Designing a minibinder against a CRM domain-containing protein

A leucine in a loop of the target, touched by side chains from the first and second helices of the starting binder, is the landmark of this site. The target is a CRM domain-containing protein from Gammaproteobacteria, and the design is a 63-residue minibinder. All structures and outcomes here are computed predictions, plausible but untested by experiment.

Target sequence: MALTDRQRKQLRTLAHPRKPIVIVGQKGLTDNVMEEINLALEHHELIKVKVNVADRDERSAAVEQICQQTGADLVQRIGFIATLFRRNLKKPVVEL

Starting binder sequence: SEEERRAEETAKRAVRENRDLILENLRKGVSLKQIAGFLKHQAKVPASLAAKFFRTFLKELKK

A model of the two together, with the target as the first chain:
């Protein structure tokens, strides 16, 4: 994890008013939902994903898989909402 | 598999073609995981091959 504590706190503040823009449904981490997450990260860098998985352990595993497969850092996880950050190296939009 | 070989070749090419970009972002504190994730997505490597891409990415970056 490369984010400093200061950067993580800054990202949590920026993410607070944002709404989830991707929902992981009961079908789980399909190719389509993973592509949706990747595109959202490319466009916004900082996003919220609602992981609609009832079992807490399965939900945690899904969040971990998302981060591993997209390269995103987990900024925060509260309940069903995971806040993710991945820098767009060519067109950064979030100020850190 | 064929998909895995393509992901490996793509990771090697991503490092060779983007070495300055990678190093600049490392200096700025961006993690290797994020850098590889961005380059993997740019190169349209499937998410299911992320682990293979990242492992090859790291090996190629070390030379």
């Amino acid at each position: 994890m490369a984010l400093t504590d200061r950067q993580r706190k800054q990202l949590r503040t920026l993410a607070h008013p944002r709404k989830p823009i991707v929902i992981v449904g009961q079908k789980g981490l399909t190719d389509n939902v993973m592509e949706e997450i990747n595109l959202a990260l490319e466009h916004h860098e900082l996003i919220k994903v609602k992981v609609n998985v009832a079992d807490r352990d399965e939900r945690s595993a899904a969040v971990e898989q998302i981060c591993q497969q997209t390269g995103a850092d987990l900024v925060q996880r509260i309940g069903f909402i995971a806040t993710l950050f991945r820098r767009n190296l060519k067109k950064p939009v979030v100020e850190l | 598999s064929e998909e895995e070989r393509r992901a490996e070749e793509t990771a090697k090419r991503a490092v060779r073609e983007n070495r300055d970009l990678i190093l600049e972002n490392l200096r700025k504190g961006v993690s290797l995981k994020q850098i590889a994730g961005f380059l993997k997505h740019q190169a349209k490597v499937p998410a299911s091959l992320a682990a293979k891409f990242f492992r090859t990415f790291l090996k190629e970056l070390k030379k």

That leucine is target L89. Each round makes one change to the binder and is compared with the best design so far.

Problem 1. Tighter or looser binding after K33E, in helix 2?

Solution. Much looser, by prediction. Binder K33 lies against target G71, hydrogen-bonds to the A72 backbone and forms a salt bridge with D73. With glutamate, the binder cannot be placed reliably, probably because one negative charge would face another. K33 stays.

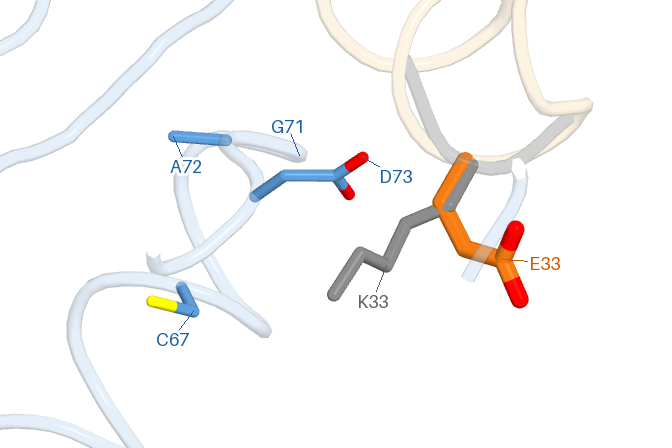
K33E overlaid on the earlier pose near target G71, A72 and D73, with the old side chain gray, the new one orange and target residues blue. Throughout, dashed lines are the polar contacts of just the one model drawn; the text follows the consensus of the predictions, so the two can differ.

Problem 2. Does A47H, in the loop before helix 3, bring stronger binding than the best design so far?

Solution. No, predicted binding weakens. Binder A47 rests against target M34, whereas the histidine variant has no dependable placement. The ring may be too bulky here, and the change is dropped.

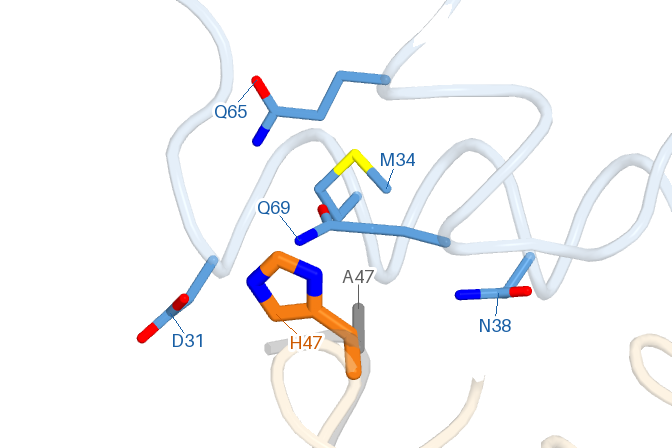
A47H overlaid on the earlier pose near target M34, N38 and Q69.

Problem 3. Is A47S, at the same loop position, worth making?

Solution. Probably, yes: a gain in binding is predicted. Serine keeps the contact with target M34 and adds hydrogen bonds to N38 and, through its own backbone, to Q69. A small polar side chain seems to suit these partly polar surroundings. A47S is carried forward.

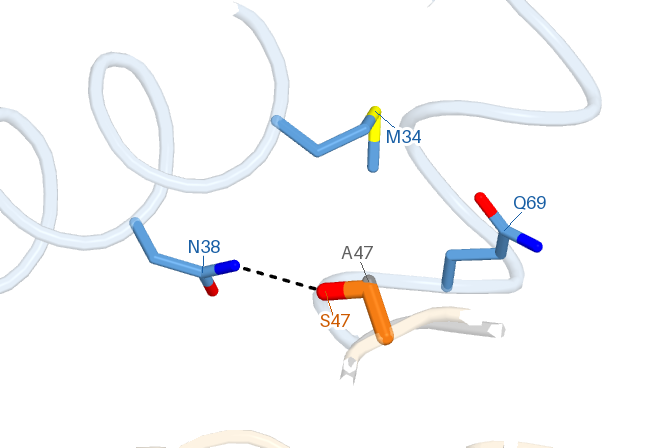
A47S with target M34, N38 and Q69.

Problem 4. How would you characterise the outcome of N25E, in helix 1?

Solution. Predicted binding is greatly impaired. Both side chains touch target L89, and glutamate adds a salt bridge with R87. However, binder K28 now sits near the like-charged R87, and links from binder L21, S31 and K40 to target K90, M1 and Q69, respectively, disappear. These costs appear to outweigh the new bridge, so N25 stays.

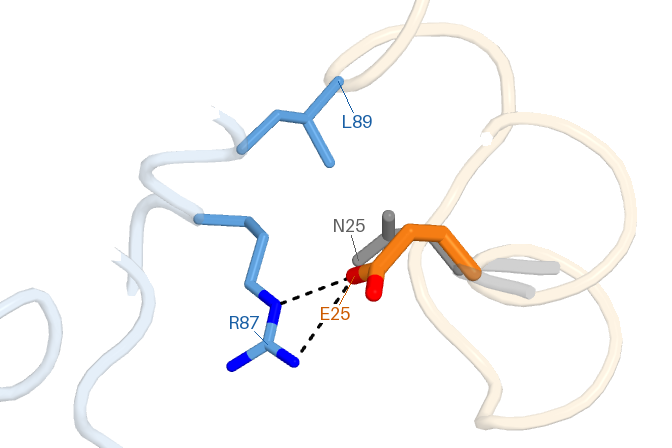
N25E with target R87 and L89, the old binder overlaid on the new pose.

Problem 5. Tighter or looser binding after F38V, in helix 2?

Solution. Far looser in the model. Binder F38 spans target N88, L89 and K90, while valine reaches only L89. Binder H41 also loses its hold on target E42, and binder S31 its backbone hydrogen bond with target M1. Valine is probably too small to cover this loop. F38 stays.

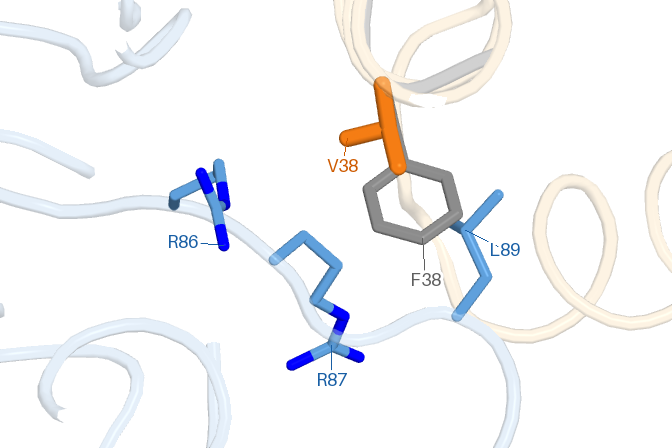
F38V with target R86, R87 and L89, the old binder overlaid on the new pose.

Problem 6. Does Q34R, in helix 2, strengthen binding?

Solution. No, binding is predicted to weaken sharply. Binder Q34 nestles against target D73, F85 and R86, hydrogen-bonding to D73 and the R87 backbone. Arginine leaves the complex uncertain, perhaps because it is too long and brings positive charge near the target's arginines. Q34 stays.

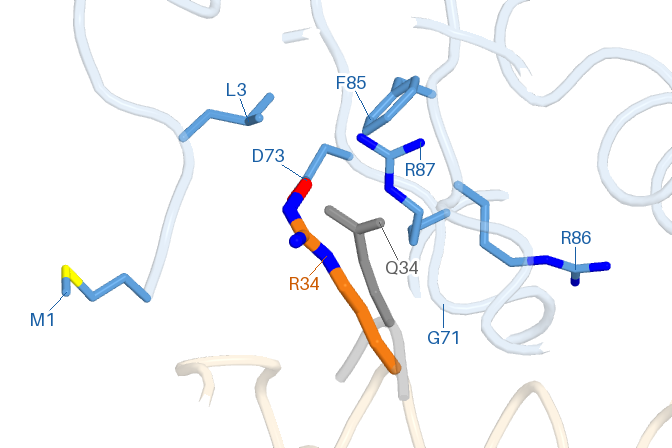
Q34R with target D73, F85, R86 and R87.

Problem 7. Is G37S, in helix 2, worth making?

Solution. Probably not; binding is predicted to fall steeply. Binder G37 only grazes target T70, G71 and R86, yet serine yields no reliable arrangement. Glycine's lack of a side chain may be what lets the helix approach. The change is dropped.

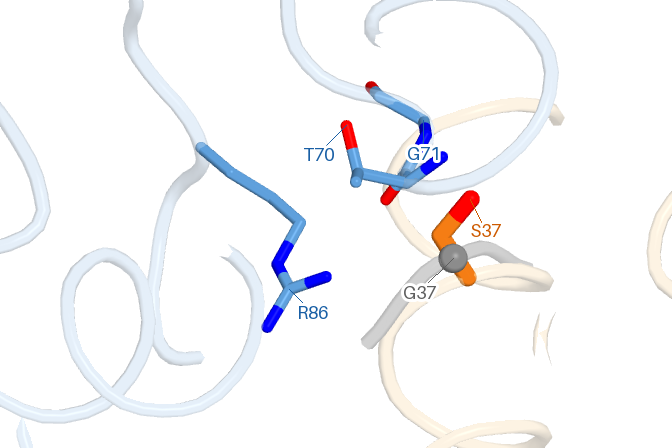
G37S with target T70, G71 and R86.

Problem 8. How would you characterise the outcome of G37L, at the same position?

Solution. Modelled binding is severely impaired. Leucine offers more hydrophobic surface than glycine, but the binder again finds no convincing seat. Since a small polar residue and a larger nonpolar one both fare badly, lack of room is the likely cause. G37 stays.

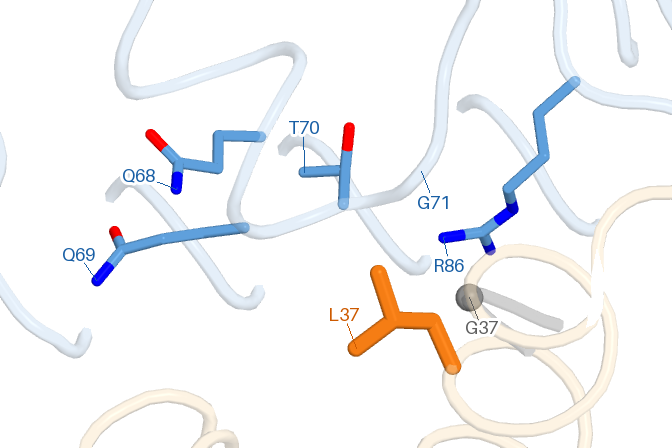
G37L with target Q69, T70, G71 and R86.

Problem 9. Tighter or looser binding after K40Q, in helix 2?

Solution. Much tighter, by prediction. Binder K40 hydrogen-bonds to the backbone of target Q69, while glutamine merely brushes that residue. The contacts do not explain the gain, though shedding a positive charge might help. K40Q is carried forward alongside A47S.

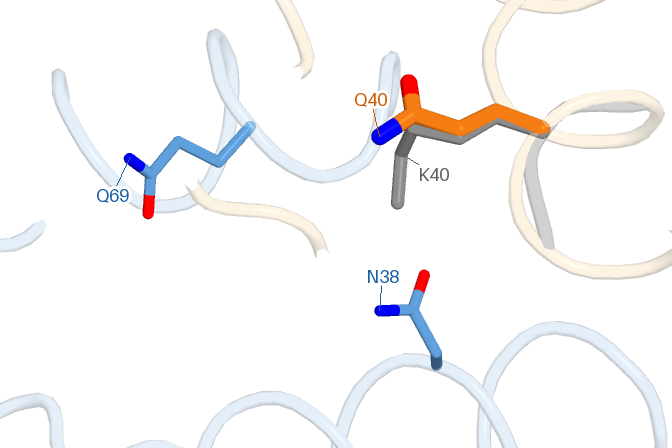
K40Q with target N38 and Q69.

Problem 10. Does V30M, in the loop before helix 2, bring stronger binding than the best design so far?

Solution. No, computed binding weakens. Both side chains lean on target R87. Binder Q34 gains a backbone hydrogen bond with target G71, and binder S47 a contact with target Q69, but binder K33 loses its bond to the target's A72 backbone. The longer side chain may shift the binder unfavorably. V30 stays.

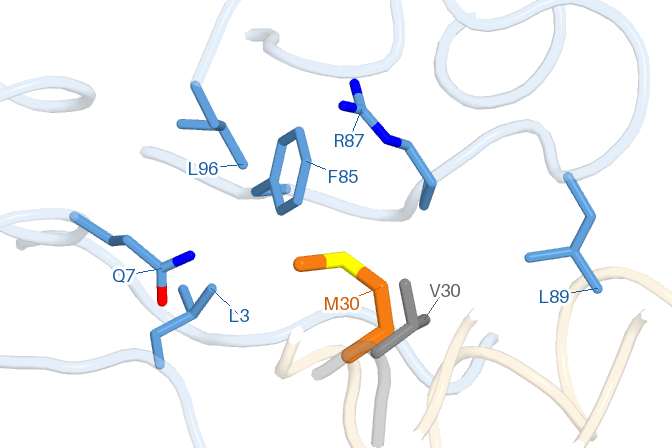
V30M with target L3, F85, R87 and L89.

Problem 11. Is S31T, in the same loop, worth making?

Solution. Probably not; a large fall in binding is expected. Binder S31 lightly touches target M1 and D73. Threonine presses against target M1 and A2, while binder Q34 loses its close packing with D73. The added methyl group may trade a central contact for peripheral ones. S31 stays.

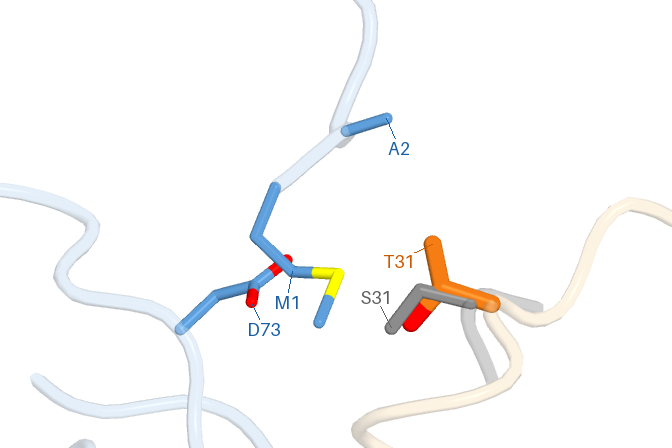
S31T with target M1, A2 and D73.

Problem 12. How would you characterise the outcome of D20E, in helix 1?

Solution. Predicted binding is essentially unchanged. Neither side chain makes lasting contact with the target, and the charge is the same, which probably explains the indifference. D20 stays.

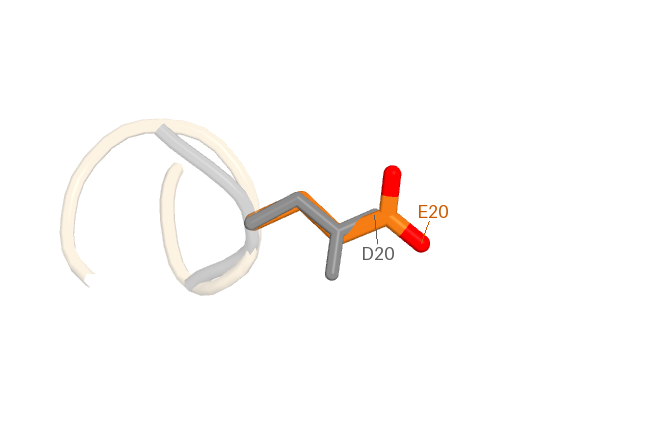
D20E, with no target residue near enough to be drawn.

Problem 13. Tighter or looser binding after F38L, in helix 2?

Solution. Far looser in the model. Phenylalanine covers target N88, L89 and K90, but with leucine the binder's position is uncertain. Together with valine, this suggests that hydrophobicity alone cannot replace a broad, flat ring. F38 stays.

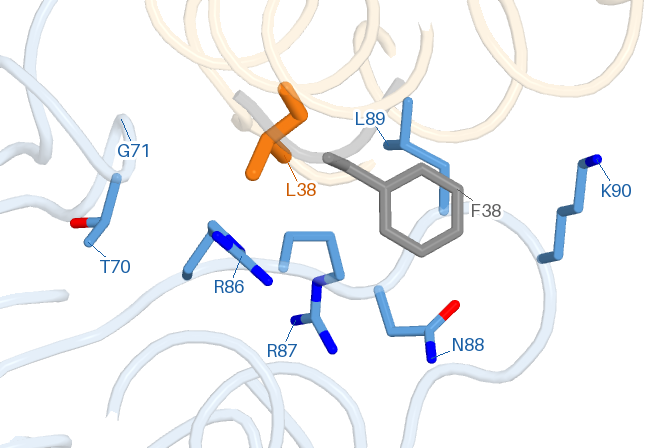
F38L with target N88, L89 and K90.

Problem 14. Does A50S, in helix 3, strengthen binding?

Solution. No, predicted binding weakens greatly. Binder A50 sits against target Q69, and serine gives no trustworthy complex. A hydroxyl may be costly to bury here without a hydrogen-bond partner. A50 stays.

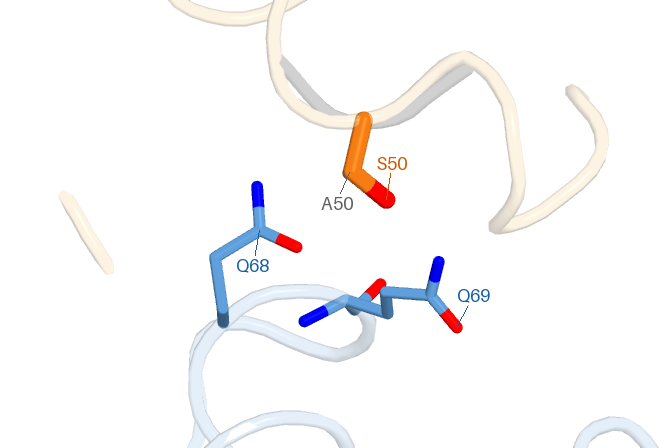
A50S overlaid on the earlier pose near target Q68 and Q69.

Problem 15. Is F38W, in helix 2, worth making?

Solution. Not for binding; little difference is expected. Tryptophan covers target N88, L89 and K90 as phenylalanine does, although binder Q42 loses its hydrogen bond to K90. This supports the idea that the loop prefers an aromatic partner. With no gain, F38 stays.

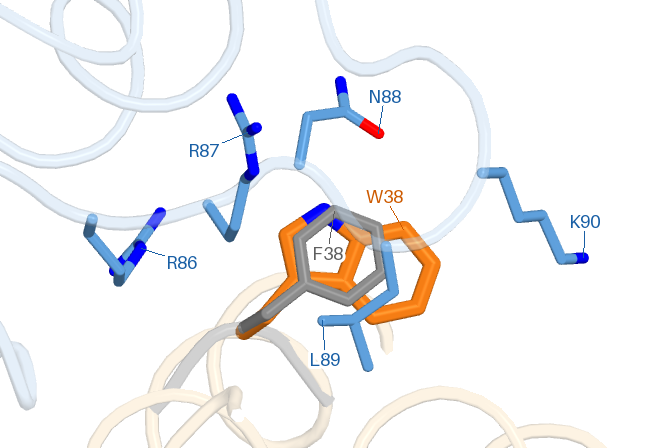
F38W with target N88, L89 and K90.

Problem 16. How would you characterise the outcome of Q34F, in helix 2?

Solution. Computed binding is heavily impaired, and no clear placement emerges. A phenyl ring cannot reproduce glutamine's hydrogen bonds to target D73 and the R87 backbone. Given the arginine result, both the amide's size and its bonding pattern probably matter. Q34 stays.

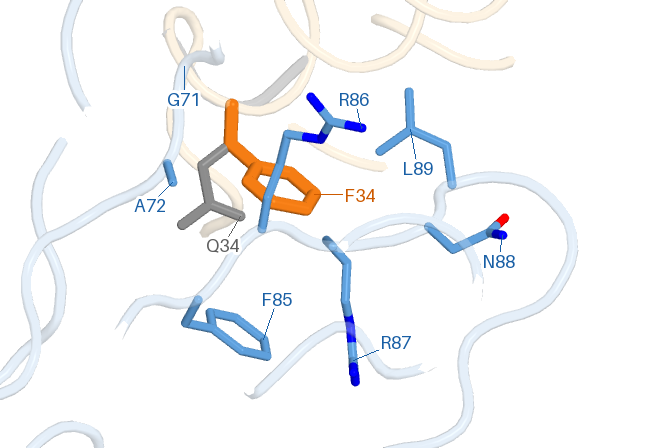
Q34F overlaid on the earlier pose near target F85, R86 and R87.

Problem 17. Tighter or looser binding after H41K, in helix 2?

Solution. Much looser, by prediction. Binder H41 fits against target N38, L39 and E42 and hydrogen-bonds to E42. Lysine could in principle pair with that glutamate, but the variant cannot be positioned with confidence, suggesting that the compact ring matters. H41 stays.

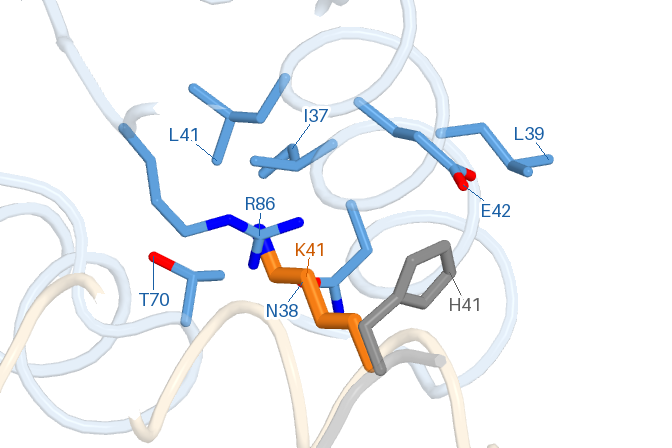
H41K overlaid on the earlier pose near target N38, L39 and E42.

The best design overall carries A47S and K40Q, and is predicted to bind far better than the starting design.

Final binder sequence: SEEERRAEETAKRAVRENRDLILENLRKGVSLKQIAGFLQHQAKVPSSLAAKFFRTFLKELKK

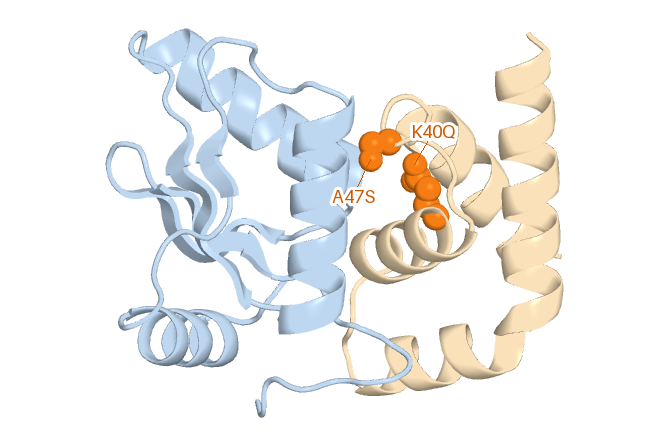
The final complex, with the target pale blue, the binder pale orange and the side chains from A47S and K40Q as orange spheres.

The predictions favor an interface carried by binder helix 2. Position 33 suits lysine near target A72 and D73, although the starting salt bridge is absent from the final model. Position 34 suits glutamine, bonding to target D73 and the R87 backbone. Position 38 calls for an aromatic ring over target N88, L89 and K90, and position 41 for histidine beside target E42. Around these, the binder does best with glycine at 37, glutamine rather than lysine at 40, serine at 47 to reach target N38, and alanine at 50.

The predictions discourage glutamate at binder positions 25 and 33, aliphatic replacements at 38, lysine at 41, histidine at 47, and added bulk at 30, 31, 34, 37 and 50. A new contact is best judged by its effect on the whole interface, since even a fresh salt bridge can come with greater losses elsewhere.